# Side-chain edits in a nanobody against an SseB N-terminal domain protein

A site that mixes hydrophobic and charged side chains poses a double problem: a binder must cover the nonpolar surface without stranding charges away from water. One such site spans several strands, their adjoining loops and part of a helix in the SseB protein N-terminal domain-containing protein of Leucobacter komagatae. All structures and outcomes described here are unverified predictions from a structural model.

Target sequence, possibly one domain of the protein: MIPPVLYLPMRMSDDGTSGADLRELPDGRRALLAYTALDRLALQCGEEQPWSLVGIEALAELKSEHKFDVVAFDPEIAPQLRVGGKLL

Starting nanobody: EVKLVESGGGLVQPGGSLRLSCAASGSISSFLVVGWYRQTPGKQRDLVADILGFGTKNYGDSVKGRFTISRDNTKNTVYLQMNSLKPEDTAVYYCYGLKVSGSEYWGQGTQVTVSS

In silico complex, binder last:
């Protein structure tokens, strides 16, 4: 069940820009991390984790523009991967 | 440290079935990705099937409709049901897990041989 909007954890790039958190798979696909509820994002990524709200239609357009390949919904994050209330 | 151990490989005739299991020594619910890759000599490991997050399943084109990935979080086990096997499915099958840290976990592989 996919709600009409998703919460995307954001990461700061080396050049100071921010973007959605993408993780590379062994076959080269890029997985977008996405949460179906803000409290789930805060629980898993941390209370200080930057995030962006994206509608399903906008997400579909991003996929058609090859901005990501697959989505990982509501991934669990081990506590040691959070520092300062943010996802490493 | 999580370890992944495959089982269920073997020799089977074309058209036959096998079920692979991958037992994890820790919780598989903590993986961003769990799944199966396969490799034939001289080639790269190819995606067979994986599960992302809470259940997005993906399959390689050559196995769609014949293979089914599933998992049982209470047993920390990932399964690959392989039906309608063909000689071209002959390969070493590797269980795979990826944590969001980027840490990759690979099993040692189990041989599947489809031959008359």
């Amino acid at each position: 069940m996919i709600p009409p909007v998703l919460y995307l954890p954001m990461r700061m790039s080396d050049d100071g820009t921010s973007g959605a958190d993408l993780r590379e798979l062994p076959d080269g696909r890029r997985a977008l991390l996405a949460y179906t509820a803000l409290d789930r994002l805060a629980l898993q990524c941390g209370e200080e984790q930057p995030w962006s709200l994206v509608g399903i239609e906008a997400l579909a357009e991003l996929k058609s523009e090859h901005k990501f390949d697959v989505v990982a919904f509501d991934p669990e994050i081990a506590p040691q991967l959070r520092v300062g209330g943010k996802l490493l | 440290e999580v370890k992944l151990v495959e089982s269920g490989g073997g020799l089977v005739q074309p058209g036959g079935s096998l079920r692979l299991s991958c037992a994890a020594s820790g919780s598989i619910s903590s993986f961003l990705v769990v799944g199966w890759y396969r490799q034939t000599p001289g080639k790269q490991r190819d995606l067979v099937a994986d599960i992302l997050g809470f259940g997005t399943k993906n399959y390689g084109d050559s196995v769609k409709g014949r293979f089914t990935i599933s998992r049982d979080n209470t047993k920390n086990t990932v399964y690959l049901q392989m039906n309608s096997l063909k000689p071209e499915d002959t390969a070493v099958y590797y269980c795979y897990g990826l944590k969001v840290s980027g840490s990759e976990y690979w099993g040692q592989g189990t041989q599947v041989t489809v031959s008359s």

Numbering runs sequentially along each chain and follows no antibody scheme. Target residues are labelled as such, and all others belong to the binder. Each candidate is built on and compared with the parent sequence, the best design so far. Its edits are carried forward only where stated.

## Asp50Gln + Glu104Phe

Adding Asp50Gln + Glu104Phe should make binding much weaker. In the parent sequence, CDR2 Asp50 forms a salt bridge with target Arg29, while CDR3 Glu104 only brushes target Pro26. The candidate cannot be placed reliably on the target. Neutral glutamine gives up the charge pairing, a plausible cause, although the phenylalanine may contribute.

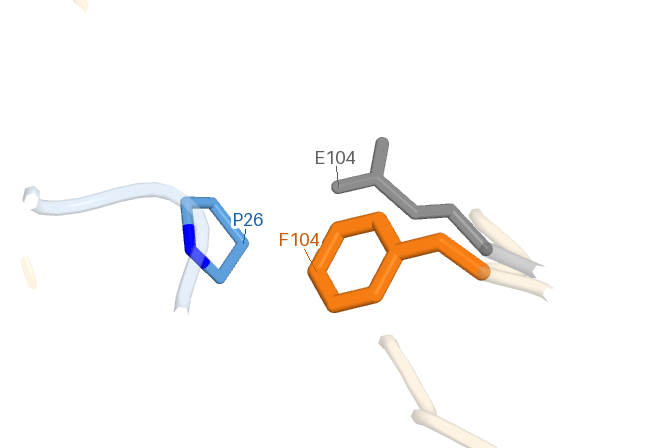
Glu104Phe near target Pro26, overlaid on the parent pose, with the old side chain gray, the new one orange and target residues blue. Each close-up shows one of several predicted models, with close polar atoms joined by dashes; the text follows the consensus of the predictions, so the two can differ.

## Gly102Asn

Where Gly102Asn is made, predicted affinity is roughly preserved. CDR3 Gly102 has no stable contact, and asparagine just reaches target Arg23. Meanwhile, Val100 stops packing against that arginine, and Phe54 against target Asp74. The loop appears to have room for a side chain without profiting from this one.

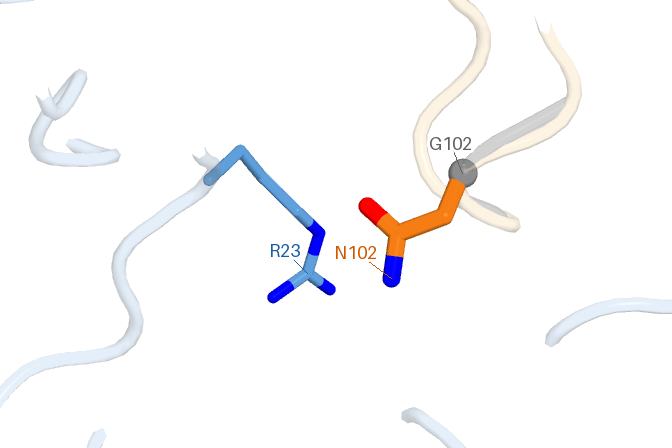
Gly102Asn beside target Arg23.

## Ser29Tyr + Leu98Asn + Glu104Ala

Ser29Tyr + Leu98Asn + Glu104Ala is expected to weaken binding sharply. CDR1 Ser29 originally hydrogen-bonds to target Glu76. In CDR3, Leu98 grazes target Glu24 and Leu25, and Glu104 grazes target Pro26. No dependable binding geometry emerges. Tyrosine may hold its hydroxyl too far out, and asparagine brings polarity near a leucine, but these effects are not separated.

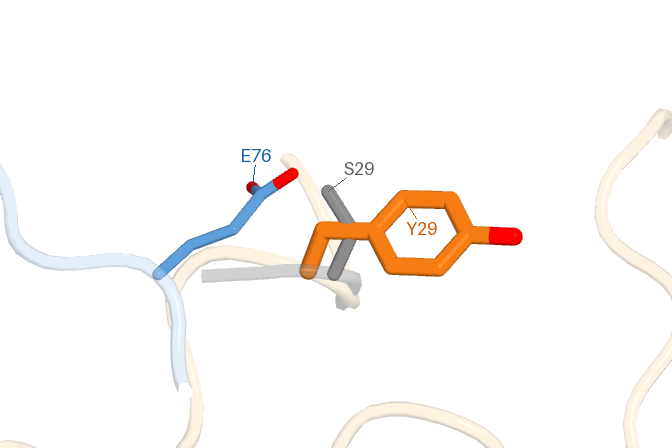
Ser29Tyr and target Glu76, overlaid on the parent pose.

## Asp50Lys

Asp50Lys leaves the nanobody a far weaker binder in the model, with no settled orientation. The edit replaces the carboxylate paired with target Arg29 by a positive charge, presumably turning attraction into repulsion. As a lone edit, it shows that this CDR2 position can govern the outcome by itself.

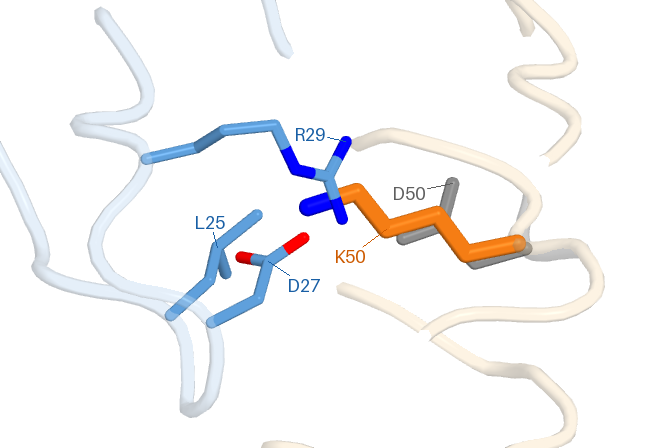
Asp50Lys with target Leu25, Asp27 and Arg29, overlaid on the parent pose.

## Val33Gly + Phe54Glu + Tyr96Phe

For the Val33Gly + Phe54Glu + Tyr96Phe variant, computed affinity declines steeply. In the parent sequence, CDR1 Val33 rests on target Leu25 and CDR3 Tyr96 on target Pro26. CDR2 Phe54 lies against target Asp74 and shares a backbone hydrogen bond with target Phe73. The new arrangement is unresolved. Glutamate could repel the aspartate, though the added flexibility of glycine or the missing tyrosine hydroxyl could also matter.

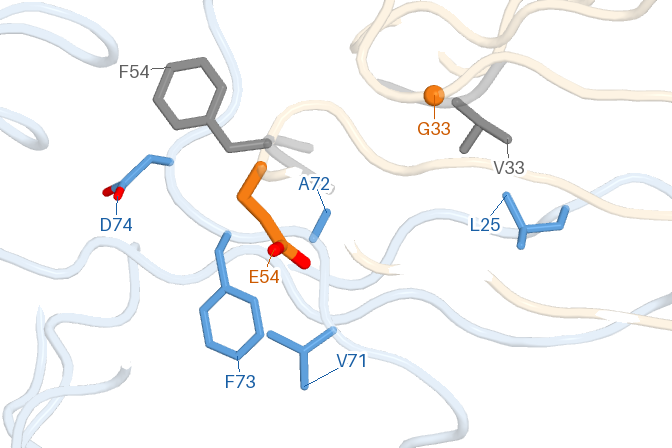
Phe54Glu and Val33Gly with target Leu25, Phe73 and Asp74, overlaid on the parent pose.

## Ser29His + Asp50Asn + Leu52Ile

It would seem that Ser29His + Asp50Asn + Leu52Ile leaves predicted affinity much lower. The edits affect the hydrogen bond to target Glu76, the salt bridge to target Arg29, and the packing of CDR2 Leu52 on target Val70 and Ala72. No trustworthy complex results. Asparagine keeps the shape of aspartate without its charge, which fits a need for the salt bridge but does not isolate it.

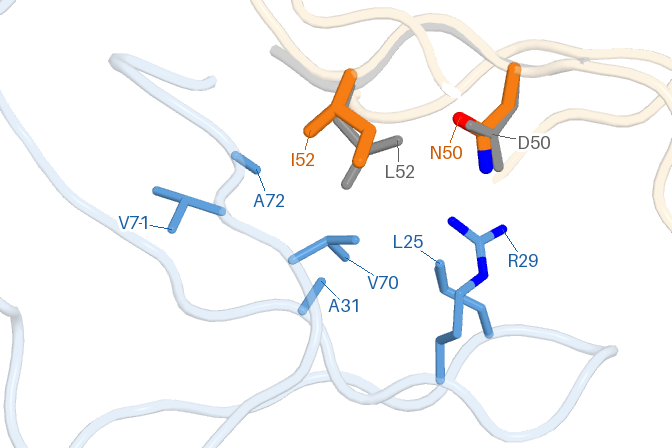
Leu52Ile and Asp50Asn with target Arg29, Val70 and Ala72, overlaid on the parent pose.

## Ser29Thr + Gly53Met + Val100Trp

Adding Ser29Thr + Gly53Met + Val100Trp should make binding far weaker. CDR3 Val100 normally nestles among target Arg23, Ile77, Leu81 and Leu87, its backbone hydrogen-bonded to that arginine. CDR2 Gly53 skims target Ala72 and Phe73. The candidate's placement is uncertain. Threonine retains a hydroxyl for target Glu76, so crowding by tryptophan or methionine is one reasonable inference.

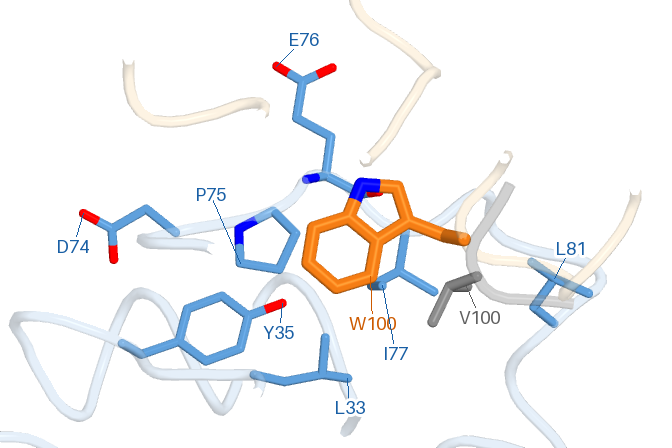
Val100Trp near target Ile77 and Leu81, overlaid on the parent pose.

## Leu52Ala + Tyr96Arg

Where Leu52Ala + Tyr96Arg is made, modelled affinity drops a long way, and no clear docking remains. Alanine probably cannot cover target Val70 and Ala72 as leucine does. Arginine substitutes a flexible, charged chain for the ring lying on target Pro26. Either loss of nonpolar packing could be responsible.

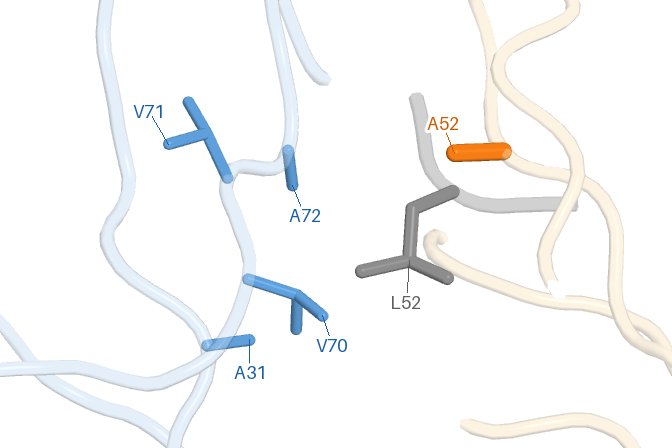
Leu52Ala facing target Val70 and Ala72, overlaid on the parent pose.

## Ser29Thr + Ser30Asn + Ser101Leu

Ser29Thr + Ser30Asn + Ser101Leu is expected to weaken binding. Beforehand, Ser29 hydrogen-bonds to target Glu76, neighbouring Ser30 lightly touches it, and CDR3 Ser101 sits against target Leu81. Pairing leucine with leucine looks chemically attractive, yet the model finds no convincing fit. The original contacts do not reveal which enlargement is costly.

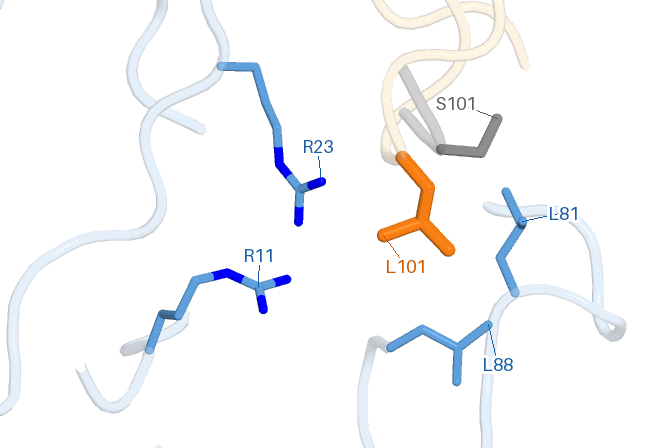
Ser101Leu near target Arg23 and Leu81.

## Asn58Trp

Asn58Trp leaves the nanobody a weaker predicted binder. CDR2 Asn58 makes only glancing contact with target Arg29 and Val70. An indole can stack on arginine, but here the binding mode becomes doubtful. The large ring may disturb the surroundings of the Asp50 salt bridge.

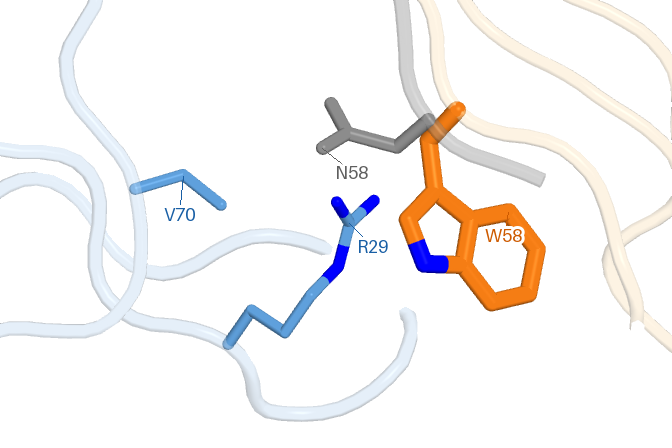
Asn58Trp beside target Arg29 and Val70.

## Asn58Asp + Leu98Phe

For the Asn58Asp + Leu98Phe variant, expected affinity declines. Position 58 gains a negative charge near target Arg29, and position 98 gains a ring where leucine grazes target Glu24 and Leu25. With the complex poorly defined, no new contact can be established. Any electrostatic benefit is evidently insufficient, and either edit may be at fault.

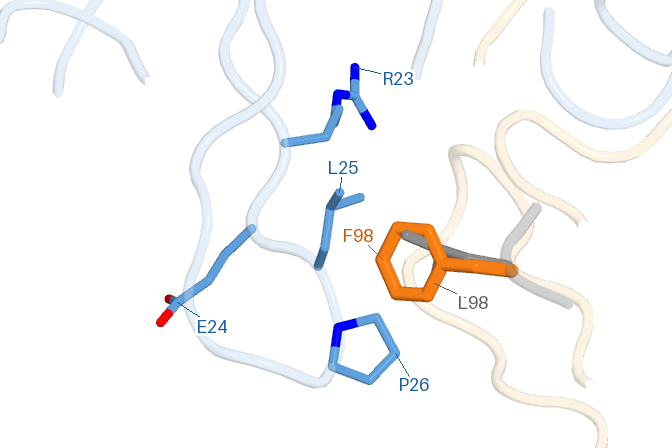
Leu98Phe alongside target Glu24, Leu25 and Pro26.

## Ser30Asp + Leu52Gly

It would seem that Ser30Asp + Leu52Gly leaves computed affinity lower, again without a secure placement. Aspartate puts a like charge where Ser30 approaches target Glu76, and glycine removes the side chain covering target Val70 and Ala72. Repulsion and an unfilled gap are both credible explanations.

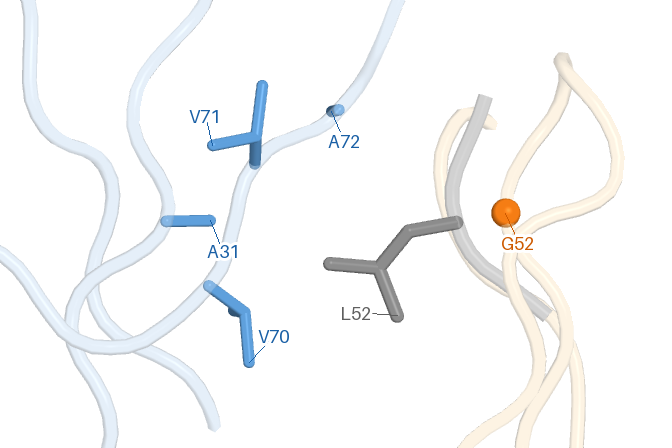
Leu52Gly opposite target Val70 and Ala72, overlaid on the parent pose.

## Ser30Asn + Asp50Glu + Gly53Phe

Adding Ser30Asn + Asp50Glu + Gly53Phe should make binding much weaker. Glutamate keeps the charge that pairs with target Arg29 but extends its reach. Phenylalanine adds bulk where glycine skirts target Ala72 and Phe73, and asparagine enlarges a marginal contact with target Glu76. No reliable structure follows, so retaining the charge cannot by itself rescue this combination.

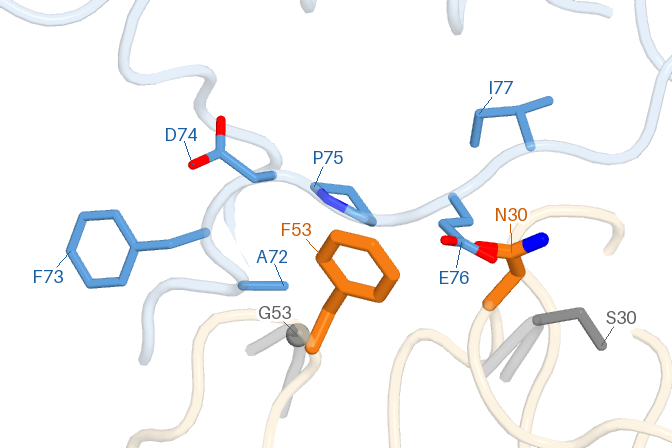
Gly53Phe and Ser30Asn with target Ala72, Phe73 and Glu76, overlaid on the parent pose.

## Asp50Thr + Phe54Arg

Where Asp50Thr + Phe54Arg is made, predicted affinity falls sharply. Threonine cannot form the salt bridge to target Arg29. Arginine could in principle pair with target Asp74, on which Phe54 rests, but the model yields no credible complex. The result matches every other replacement of Asp50 and says little about arginine alone.

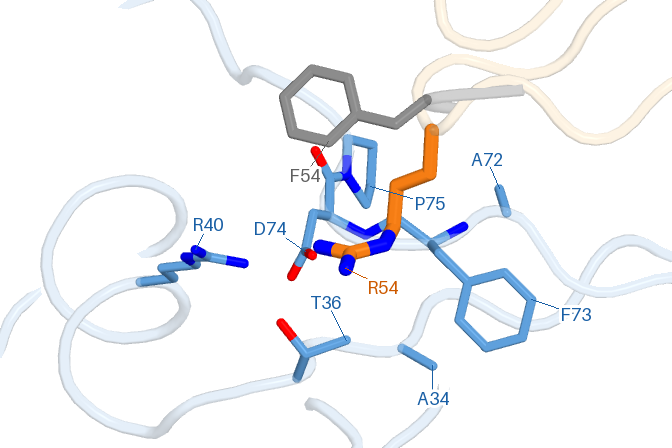
Phe54Arg near target Phe73 and Asp74, overlaid on the parent pose.

## Leu32Phe + Gly53Asp + Asn58Phe

Leu32Phe + Gly53Asp + Asn58Phe is expected to weaken binding. CDR1 Leu32 originally lies against target Arg23, Leu33, Ala72 and Pro75, whereas Gly53 and Asn58 touch the target only lightly. The candidate's contacts cannot be assigned. Aspartate may fit poorly beside the strand bearing target Phe73, and a ring at position 58 recalls the unfavorable tryptophan.

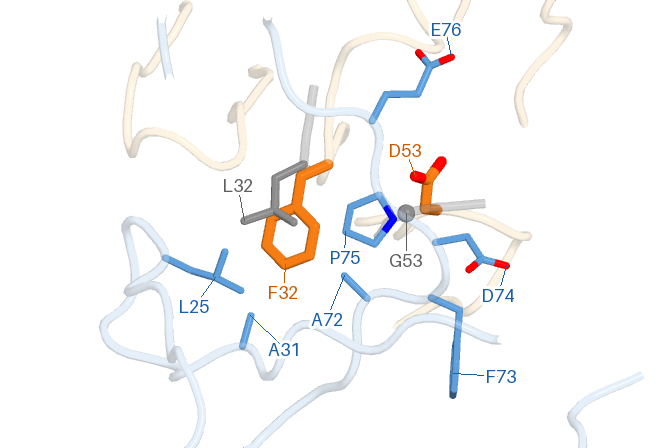
Leu32Phe and Gly53Asp near target Ala72, Phe73 and Pro75.

## Leu32Phe + Asn58Ser + Gly102Asn

Leu32Phe + Asn58Ser + Gly102Asn leaves the nanobody about as good a binder in the model. Phe32 keeps target Arg23, Leu33 and Ala72 but loses target Pro75. Ser58 gains a hydrogen bond to target Arg29, and Asn102 grazes target Arg23. Elsewhere, Phe54, Val100 and Ser101 stop packing on target Asp74, Arg23 and Leu81, respectively. Gains and losses appear to cancel. Because Phe32 is tolerated here, the previous decline more likely involves Asp53 or Phe58.

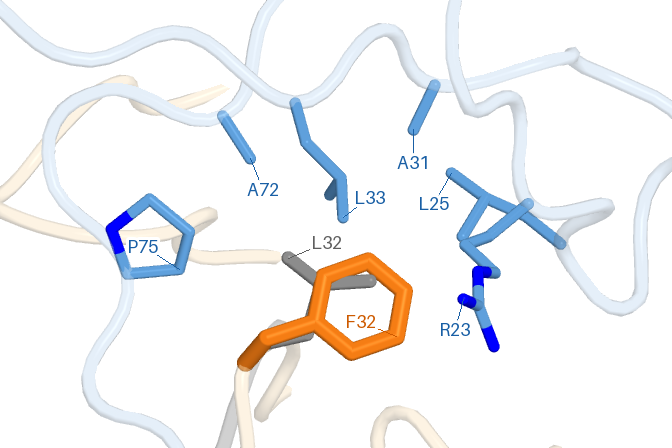
Leu32Phe among target Arg23, Leu33, Ala72 and Pro75.

## Phe31Leu + Phe54Ile

For the Phe31Leu + Phe54Ile variant, predicted affinity improves. CDR1 position 31 has no lasting target contact before or after. Ile54 preserves the backbone hydrogen bond to target Phe73 and the packing on target Asp74, and now also packs against that phenylalanine. A nonpolar, β-branched residue plausibly suits this strand edge, although an indirect effect of Leu31 remains possible. This candidate becomes the parent sequence.

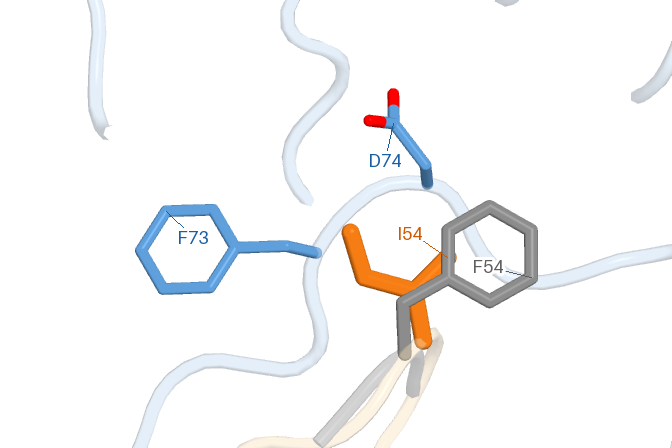
Phe54Ile against target Phe73 and Asp74.

## Val33Ala

It would seem that Val33Ala leaves modelled affinity higher. Alanine only brushes target Leu25, on which valine packs, but Leu98 now packs against that residue. The smaller side chain may let CDR3 settle closer. Unlike the glycine tried earlier with other edits, alanine retains a methyl group and some backbone restraint. The edit joins the parent sequence.

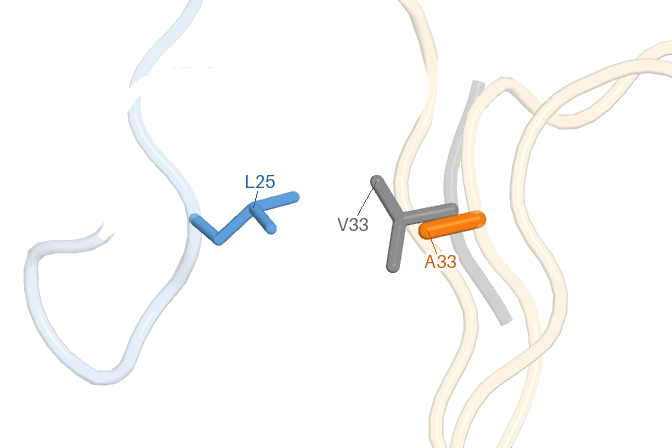
Val33Ala next to target Leu25.

## Thr56Ser + Leu98Ile + Ser103Thr

Adding Thr56Ser + Leu98Ile + Ser103Thr should make binding tighter. In CDR2, Thr56 merely skims target Val71 and Phe73, whereas Ser56 hydrogen-bonds to the backbone of target Val71. Ile98 maintains the packing on target Leu25, and CDR3 position 103 still has no stable contact. Glu104 now rests on target Pro26, while Leu32 loses its packing on target Leu33. The new hydrogen bond may help, though its contribution is not isolated. All three edits are kept.

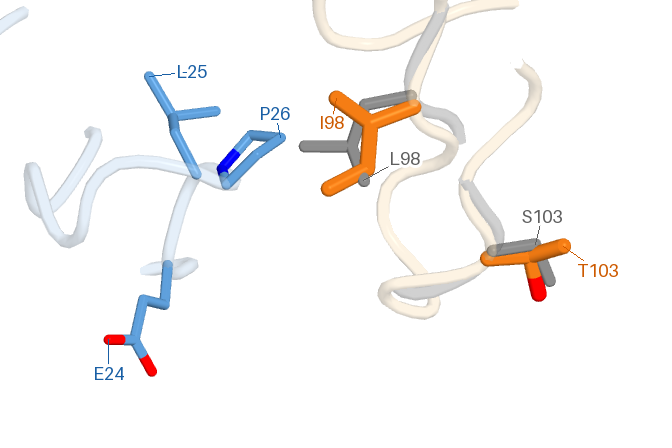
Leu98Ile and Ser103Thr with target Glu24, Leu25 and Pro26.

## The resulting design

The best design carries Phe31Leu + Val33Ala + Phe54Ile + Thr56Ser + Leu98Ile + Ser103Thr. It is predicted to bind far better than the starting nanobody, with moderate confidence in the modelled interface.

Final sequence: EVKLVESGGGLVQPGGSLRLSCAASGSISSLLAVGWYRQTPGKQRDLVADILGIGSKNYGDSVKGRFTISRDNTKNTVYLQMNSLKPEDTAVYYCYGIKVSGTEYWGQGTQVTVSS

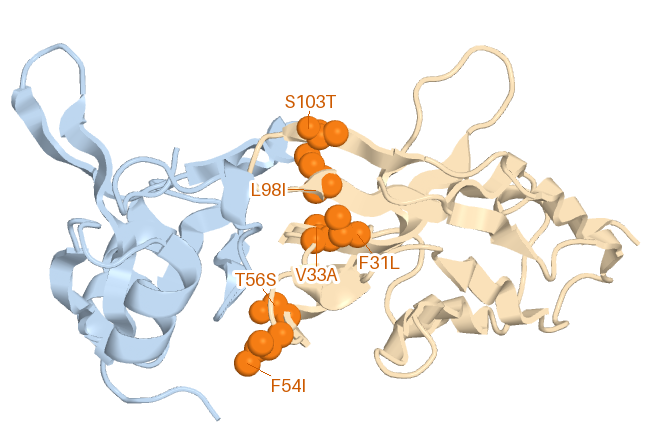
The whole final complex, with the target pale blue, the binder pale orange and side chains that differ from the start as orange spheres.

## What this target wants from a binder

The predictions favor aspartate at position 50, opposite target Arg29. Around the target's strands, they favor aliphatic side chains: Leu52 over target Leu25, Val70 and Ala72, Ile54 along target Phe73 and Asp74, and Ile98 on target Leu25, with a small alanine at position 33. Val100 covers target Arg23, Ile77 and Leu87, while Ser101 meets target Leu81.

Small hydroxyl residues supply hydrogen bonds, from Ser29 to target Glu76 and from Ser56 to the backbone of target Val71. Aromatic Tyr96 and the framework residues Tyr37 and Trp106 gather on target Pro26, though their importance is not tested individually.

The clearest edits to avoid are lysine at position 50 and tryptophan at position 58. Evidence from combined edits also argues, less firmly, against other replacements of Asp50, shortening Leu52, enlarging Gly53 or Val100, and placing a charge at position 54. Overall, the predictions favor keeping the salt bridge and refining the fit around it with modest changes in size and branching.